Biochemist: The target is a Fusobacterium protein of the pimeloyl-ACP methyl esterase BioG family: MGWSFGCWYLTKYLIDNSIKTDKAIAINGHSKTIGKYGIAPKMFNLTLDTLTYENLLKFYENMGIDREIFIPKRDFNSIKDELEIFGKNYKEMGNIFNFAFVGENDRIIPGKKQIRYWKENDISPYILQCEHYPFIQKDMFNTIIKRVQNELSK

The starting design is a 90-residue minibinder: DDDDDDDDLSFDISVEKLGDGSSTITAEITGPAKEVEAFLTMPASLPIDYHVERSEDDGRLTLRIRFDASTPEQLEMVKDMLEAMKILAR

Where do they meet?

Structural biologist: The binder's first helix lies against target Met1, Leu10 and Tyr13, and the following loop reaches Pro72, Arg74 and Tyr133. Its second helix covers target Phe70, Phe141 and Ile145. All structures and outcomes here come from computation, not measurement.

Biochemist: What happens with Ala38Phe, Leu46Trp and Arg90Val in the binder?

Structural biologist: The modelled interface deteriorates sharply. Originally, first-helix Ala38 touches target Tyr13, loop Leu46 meets Phe141, and terminal Arg90 hydrogen-bonds through its backbone to Lys23. The variant has no reliable placement, so crowding by the new rings is only a guess.

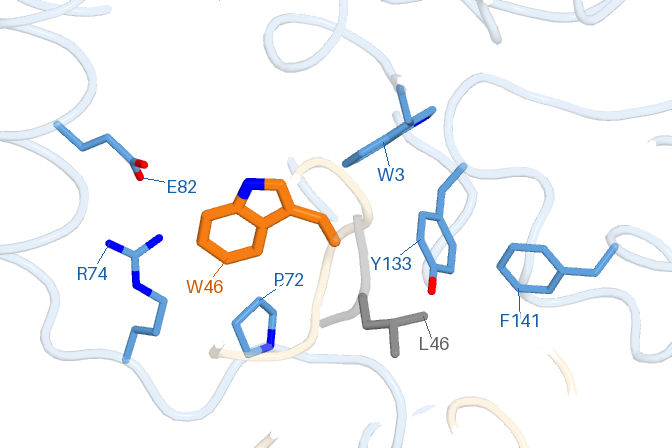
Leu46Trp near target Trp3, Tyr133 and Phe141, with the old side chain gray, the new orange and target residues blue. Dashes in these pictures mark polar contacts in a single prediction; the text counts only contacts that most of the models share.

Biochemist: And Ala84Val, Ile87Glu and Arg90Phe?

Structural biologist: This ranks far worse than the start. Second-helix Ala84 and Ile87 both rest on target Ile145, where a charge may be unwelcome, but the new pose is too uncertain to tell.

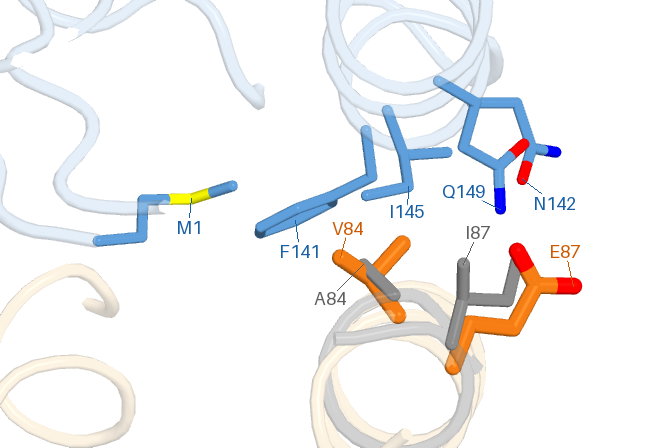
Ala84Val and Ile87Glu near target Phe141, Ile145 and Gln149.

Biochemist: What about Glu37Tyr, Met81Ile and Leu88Met, across both helices?

Structural biologist: Predicted affinity is much lower. The original residues contact target Tyr13, Phe141 and the Met1/Ile25/Ile145 cluster, respectively. No credible complex emerges to explain the loss.

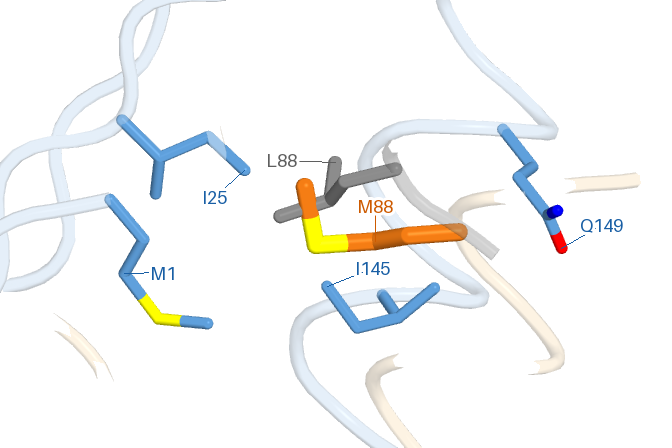
Leu88Met near target Met1, Ile25 and Ile145.

Biochemist: How do Phe39Ala, Met42Phe and Leu46Gln fare?

Structural biologist: The modelled interface improves greatly, making this our template. In the first helix, Met42 touches only target Met1, whereas Phe42 also reaches Gly2, Trp3, Phe135 and Phe141. Gln46 trades leucine's contact with target Phe141 for a hydrogen bond to Tyr133. Position 39 stays off the interface, and binder Thr41 and Ser45 lose hydrogen bonds. Filling an aromatic hollow plausibly helps, though no substitution is isolated.

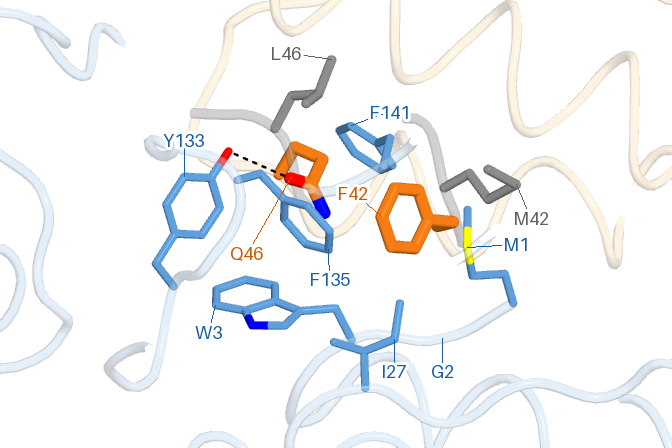
Met42Phe and Leu46Gln among target Met1, Trp3, Tyr133, Phe135 and Phe141.

Biochemist: On that template, Gln46Phe, Asp49Phe and Met81Leu?

Structural biologist: They are predicted to be very damaging, and no dependable pose results. Phenylalanine cannot reproduce Gln46's hydrogen bond to target Tyr133, and may suit Asp49's place beside Lys73 and Arg74 poorly. Met81's contact with target Phe141 is also at stake.

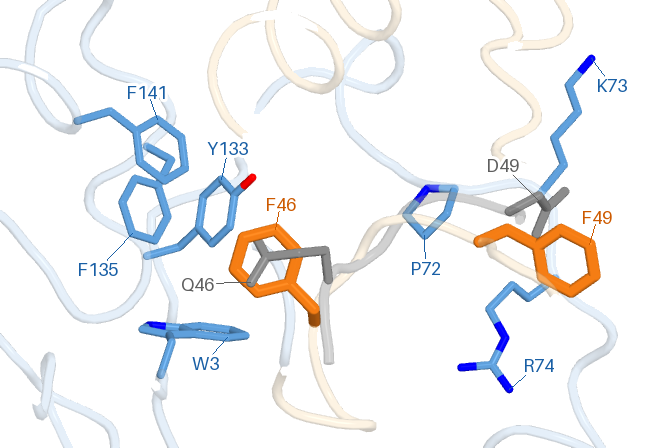
Gln46Phe and Asp49Phe near target Lys73, Arg74 and Tyr133.

Biochemist: Ala38Gln, Ser45Arg and Ala84Asp?

Structural biologist: The design ranks much worse, with its placement unresolved. Both alanines face hydrophobic target side chains, while first-helix Ser45 grazes Trp3 and Gly6. Larger polar groups could be costly to bury there.

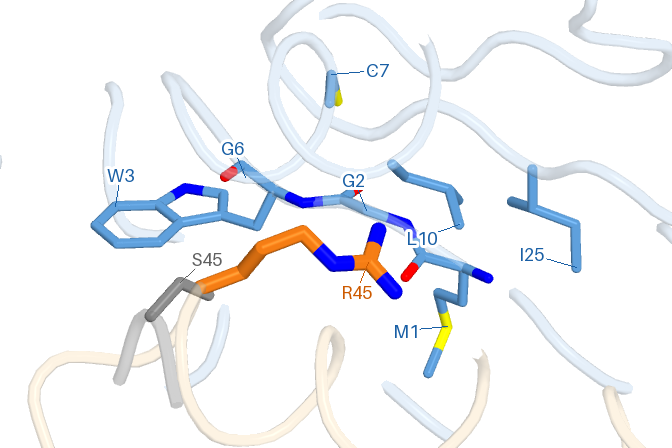
Ser45Arg, overlaid on the earlier pose, near target Trp3, Gly6 and Leu10.

Biochemist: What comes of Leu40Phe, Thr41Leu and Gln74Met?

Structural biologist: Predicted affinity is higher, so this becomes the template. First-helix Leu41 keeps threonine's contact with target Leu10 and adds Tyr13. Second-helix Met74 lies on target Phe70 as glutamine did, and position 40 makes no lasting contact. Binder Glu37 takes over from Lys34 in hydrogen-bonding to target Tyr13. Leucine's wider hydrophobic coverage may contribute.

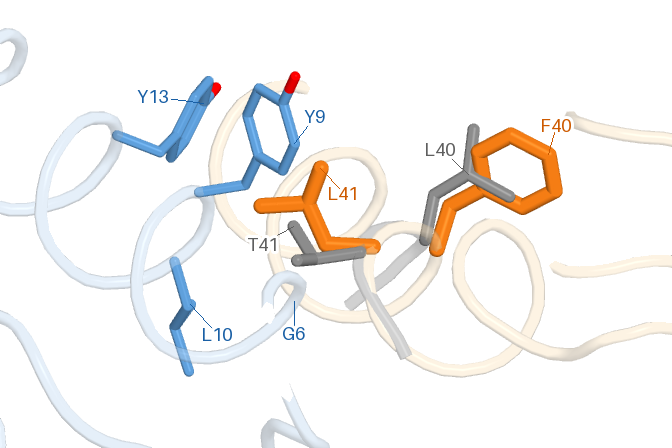
Thr41Leu and Leu40Phe, with target Tyr9, Leu10 and Tyr13.

Biochemist: Ser10Asn, Pro32Ala and Ala89Ser?

Structural biologist: The ranking hardly moves, and the template stays. These positions, in two strands and the second helix, have no steady partner on the target before or after.

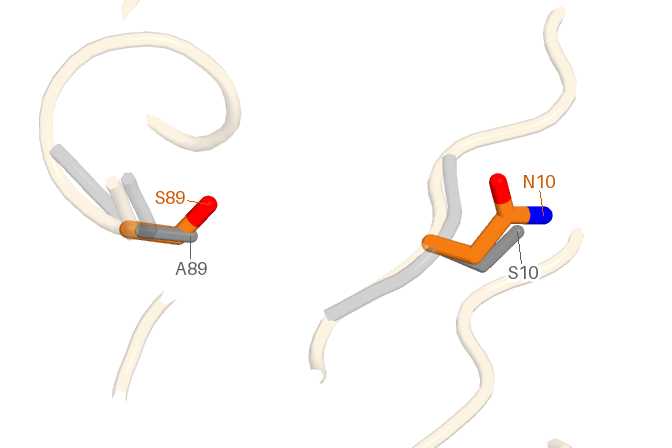
Ser10Asn and Ala89Ser, with no target residue near enough to draw.

Biochemist: How about Glu53Gln, Arg54Pro and Ser70Asp?

Structural biologist: They are predicted to be tolerated, without gain. Strand positions 53 and 54 remain out of contact. Loop position 70, previously unengaged, forms a salt bridge with target Lys73, perhaps too exposed to water to matter much.

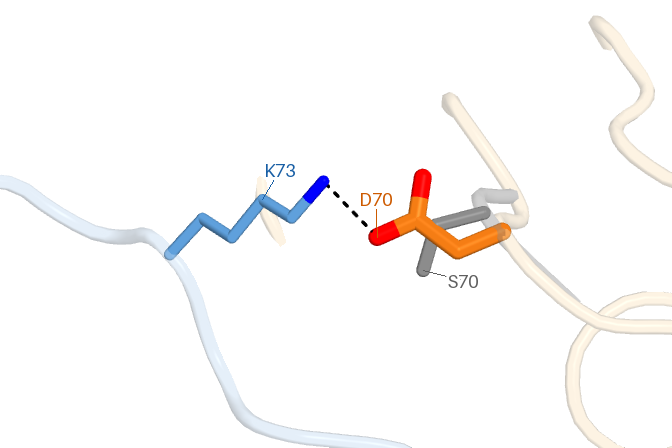
Ser70Asp beside target Lys73.

Biochemist: And Ser70Asp with Asp57Lys and Asp80Asn?

Structural biologist: Predicted affinity is essentially unchanged. The salt bridge recurs, and strand position 57 touches no target residue steadily. Second-helix Asn80 rests on target Phe141 as aspartate does, so that charge seems dispensable.

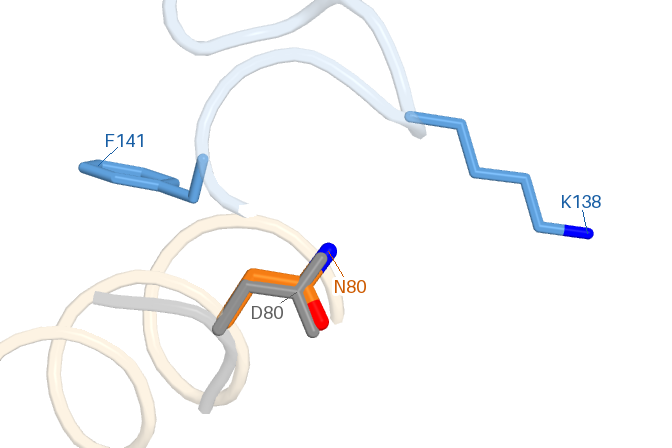
Asp80Asn near target Lys138 and Phe141.

Biochemist: What do Thr24Ile, Asp49Pro and Ala89Ser do?

Structural biologist: This ranks level with the template. Pro49 still touches target Lys73 but gives up aspartate's hydrogen bonds to the backbone of Lys73 and Arg74, suggesting they are not essential. Strand position 24 and helix position 89 stay clear.

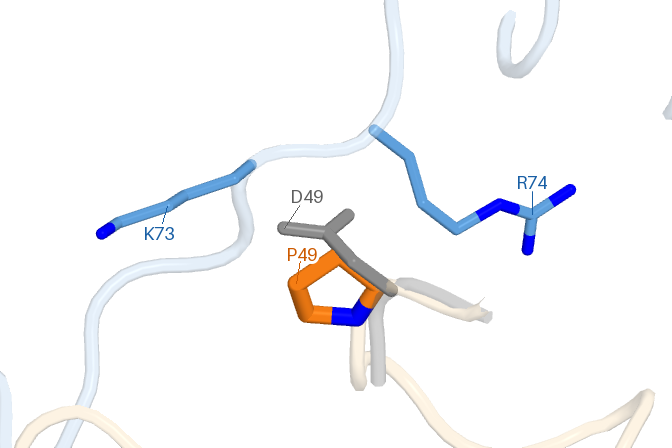
Asp49Pro beside target Lys73 and Arg74.

Biochemist: Ala38Phe, Ala84Val and Leu88Trp?

Structural biologist: The modelled interface deteriorates markedly. Phe38 adds target Leu10 and Leu14, Val84 keeps alanine's partners, and Trp88 leaves Met1 while reaching Lys23, Val148 and Leu152. However, binder Lys34 loses target Asn17 and Ile19, and Glu37 loses its hydrogen bond. The extra bulk may disturb how the helices sit.

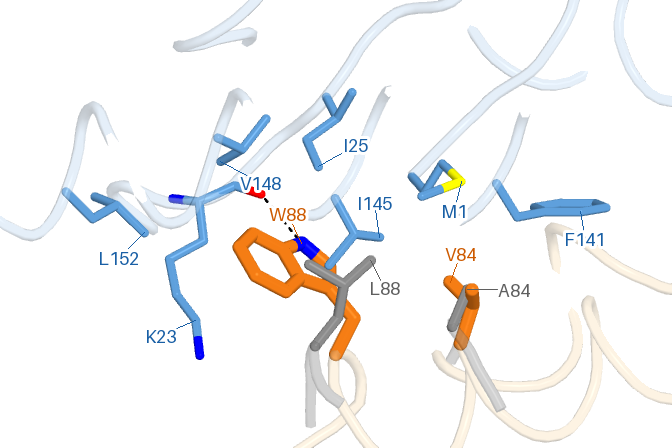
Leu88Trp and Ala84Val near target Ile25, Phe141, Ile145 and Val148.

Biochemist: What about Thr71Ile, Ala84Val and Ile87Pro?

Structural biologist: Predicted affinity is far lower. Loop Ile71 still touches target Ile69 but lacks threonine's hydrogen bond to its backbone. Pro87 loses target Ile145, only brushing Gln149, and may distort the helix. Val84 again keeps its contacts, although every design carrying it fares poorly.

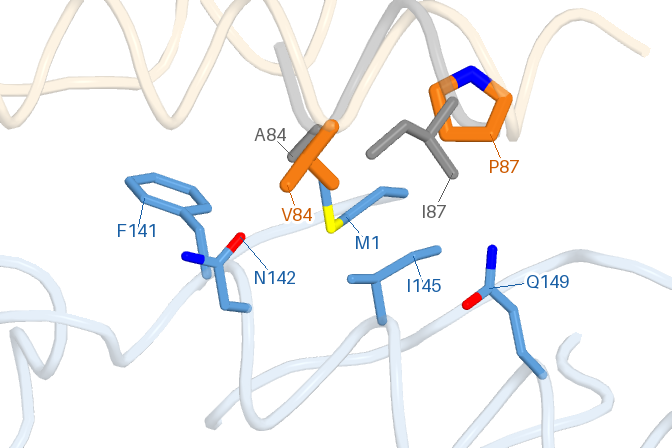
Ala84Val and Ile87Pro near target Phe141, Ile145 and Gln149.

Biochemist: Ala33Leu, Gln46Gly and Asp49Met?

Structural biologist: Together they are predicted to be severely damaging. The binder shifts: first-helix position 33 loses its faint touch on target Tyr13, and Lys34 and Ala38 lose their packing. Gly46 abandons target Tyr133 and Phe135 for a backbone hydrogen bond to Arg74, while Met49 leans on Arg74 without aspartate's bonds. Removing the side chain at 46 may unmoor the loop.

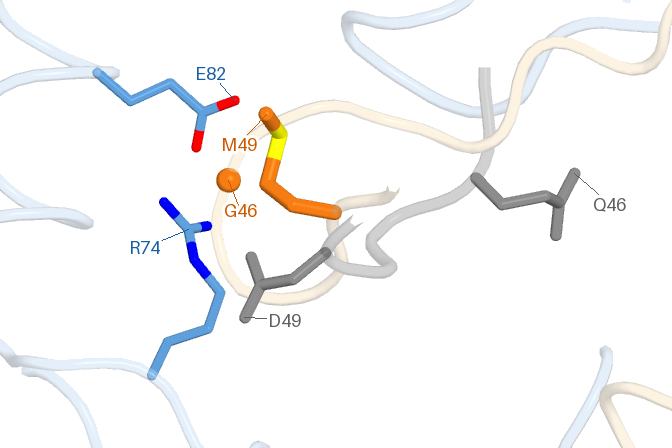
Asp49Met and Gln46Gly near target Arg74 and Glu82, with the old binder overlaid on the new pose.

Biochemist: And Gln46Met, Met74Glu and Asp80Asn?

Structural biologist: The design ranks about the same, leaving the template in place. Met46 contacts target Tyr133 and Phe135 without the hydrogen bond, so shape may count more than polarity. Glu74 retains target Phe70, adding a hydrogen bond to Ile71's backbone and a salt bridge to Lys73. Asn80 stays on target Phe141.

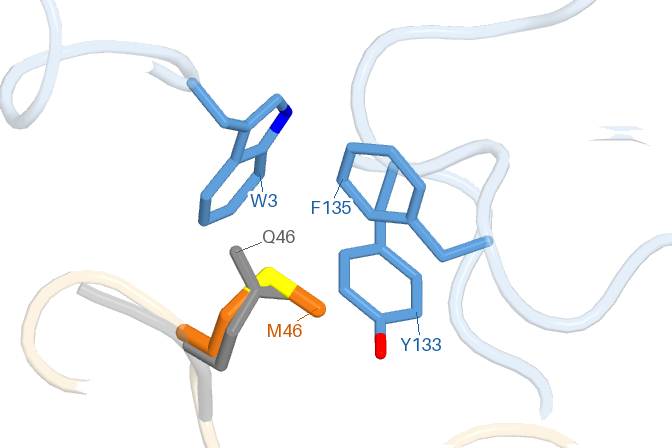
Gln46Met near target Trp3, Tyr133 and Phe135.

Biochemist: Which design is best overall?

Structural biologist: The round-seven template ranks far better than the start and has a confidently predicted interface. It carries Phe39Ala, Leu40Phe, Thr41Leu, Met42Phe, Leu46Gln and Gln74Met: DDDDDDDDLSFDISVEKLGDGSSTITAEITGPAKEVEAAFLFPASQPIDYHVERSEDDGRLTLRIRFDASTPEMLEMVKDMLEAMKILAR

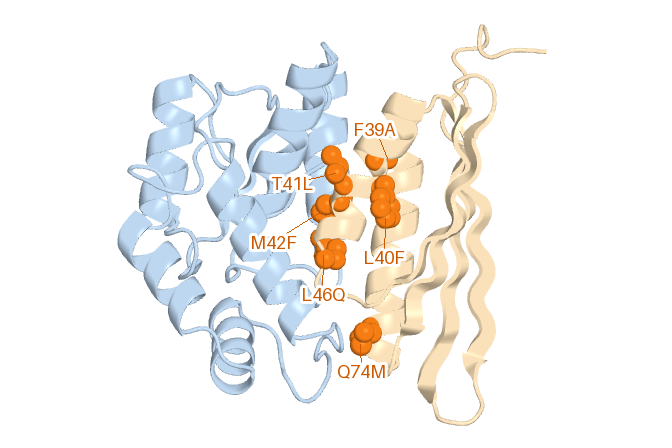
The final complex, with the target pale blue, the binder pale orange and substituted side chains as orange spheres.

Biochemist: So what does this target want?

Structural biologist: The predictions favor binder Phe42 among the target's Trp3, Phe135 and Phe141, and Leu41 against its Leu10 and Tyr13. Position 46 suits a flexible, unbranched glutamine or methionine beside target Tyr133. The best design keeps alanine at 38 and 84, with hydrophobic Met77, Met81, Ile87 and Leu88 along the target's Phe141/Ile145 surface. Binder positions 70, 74 and 80 allow some variation, but added salt bridges to target Lys73 bring no evident gain.

The predictions argue against enlarging those alanines, against aromatic rings or glycine at 46, and against charge or proline at 87. Since substitutions always come in groups, each preference remains an inference.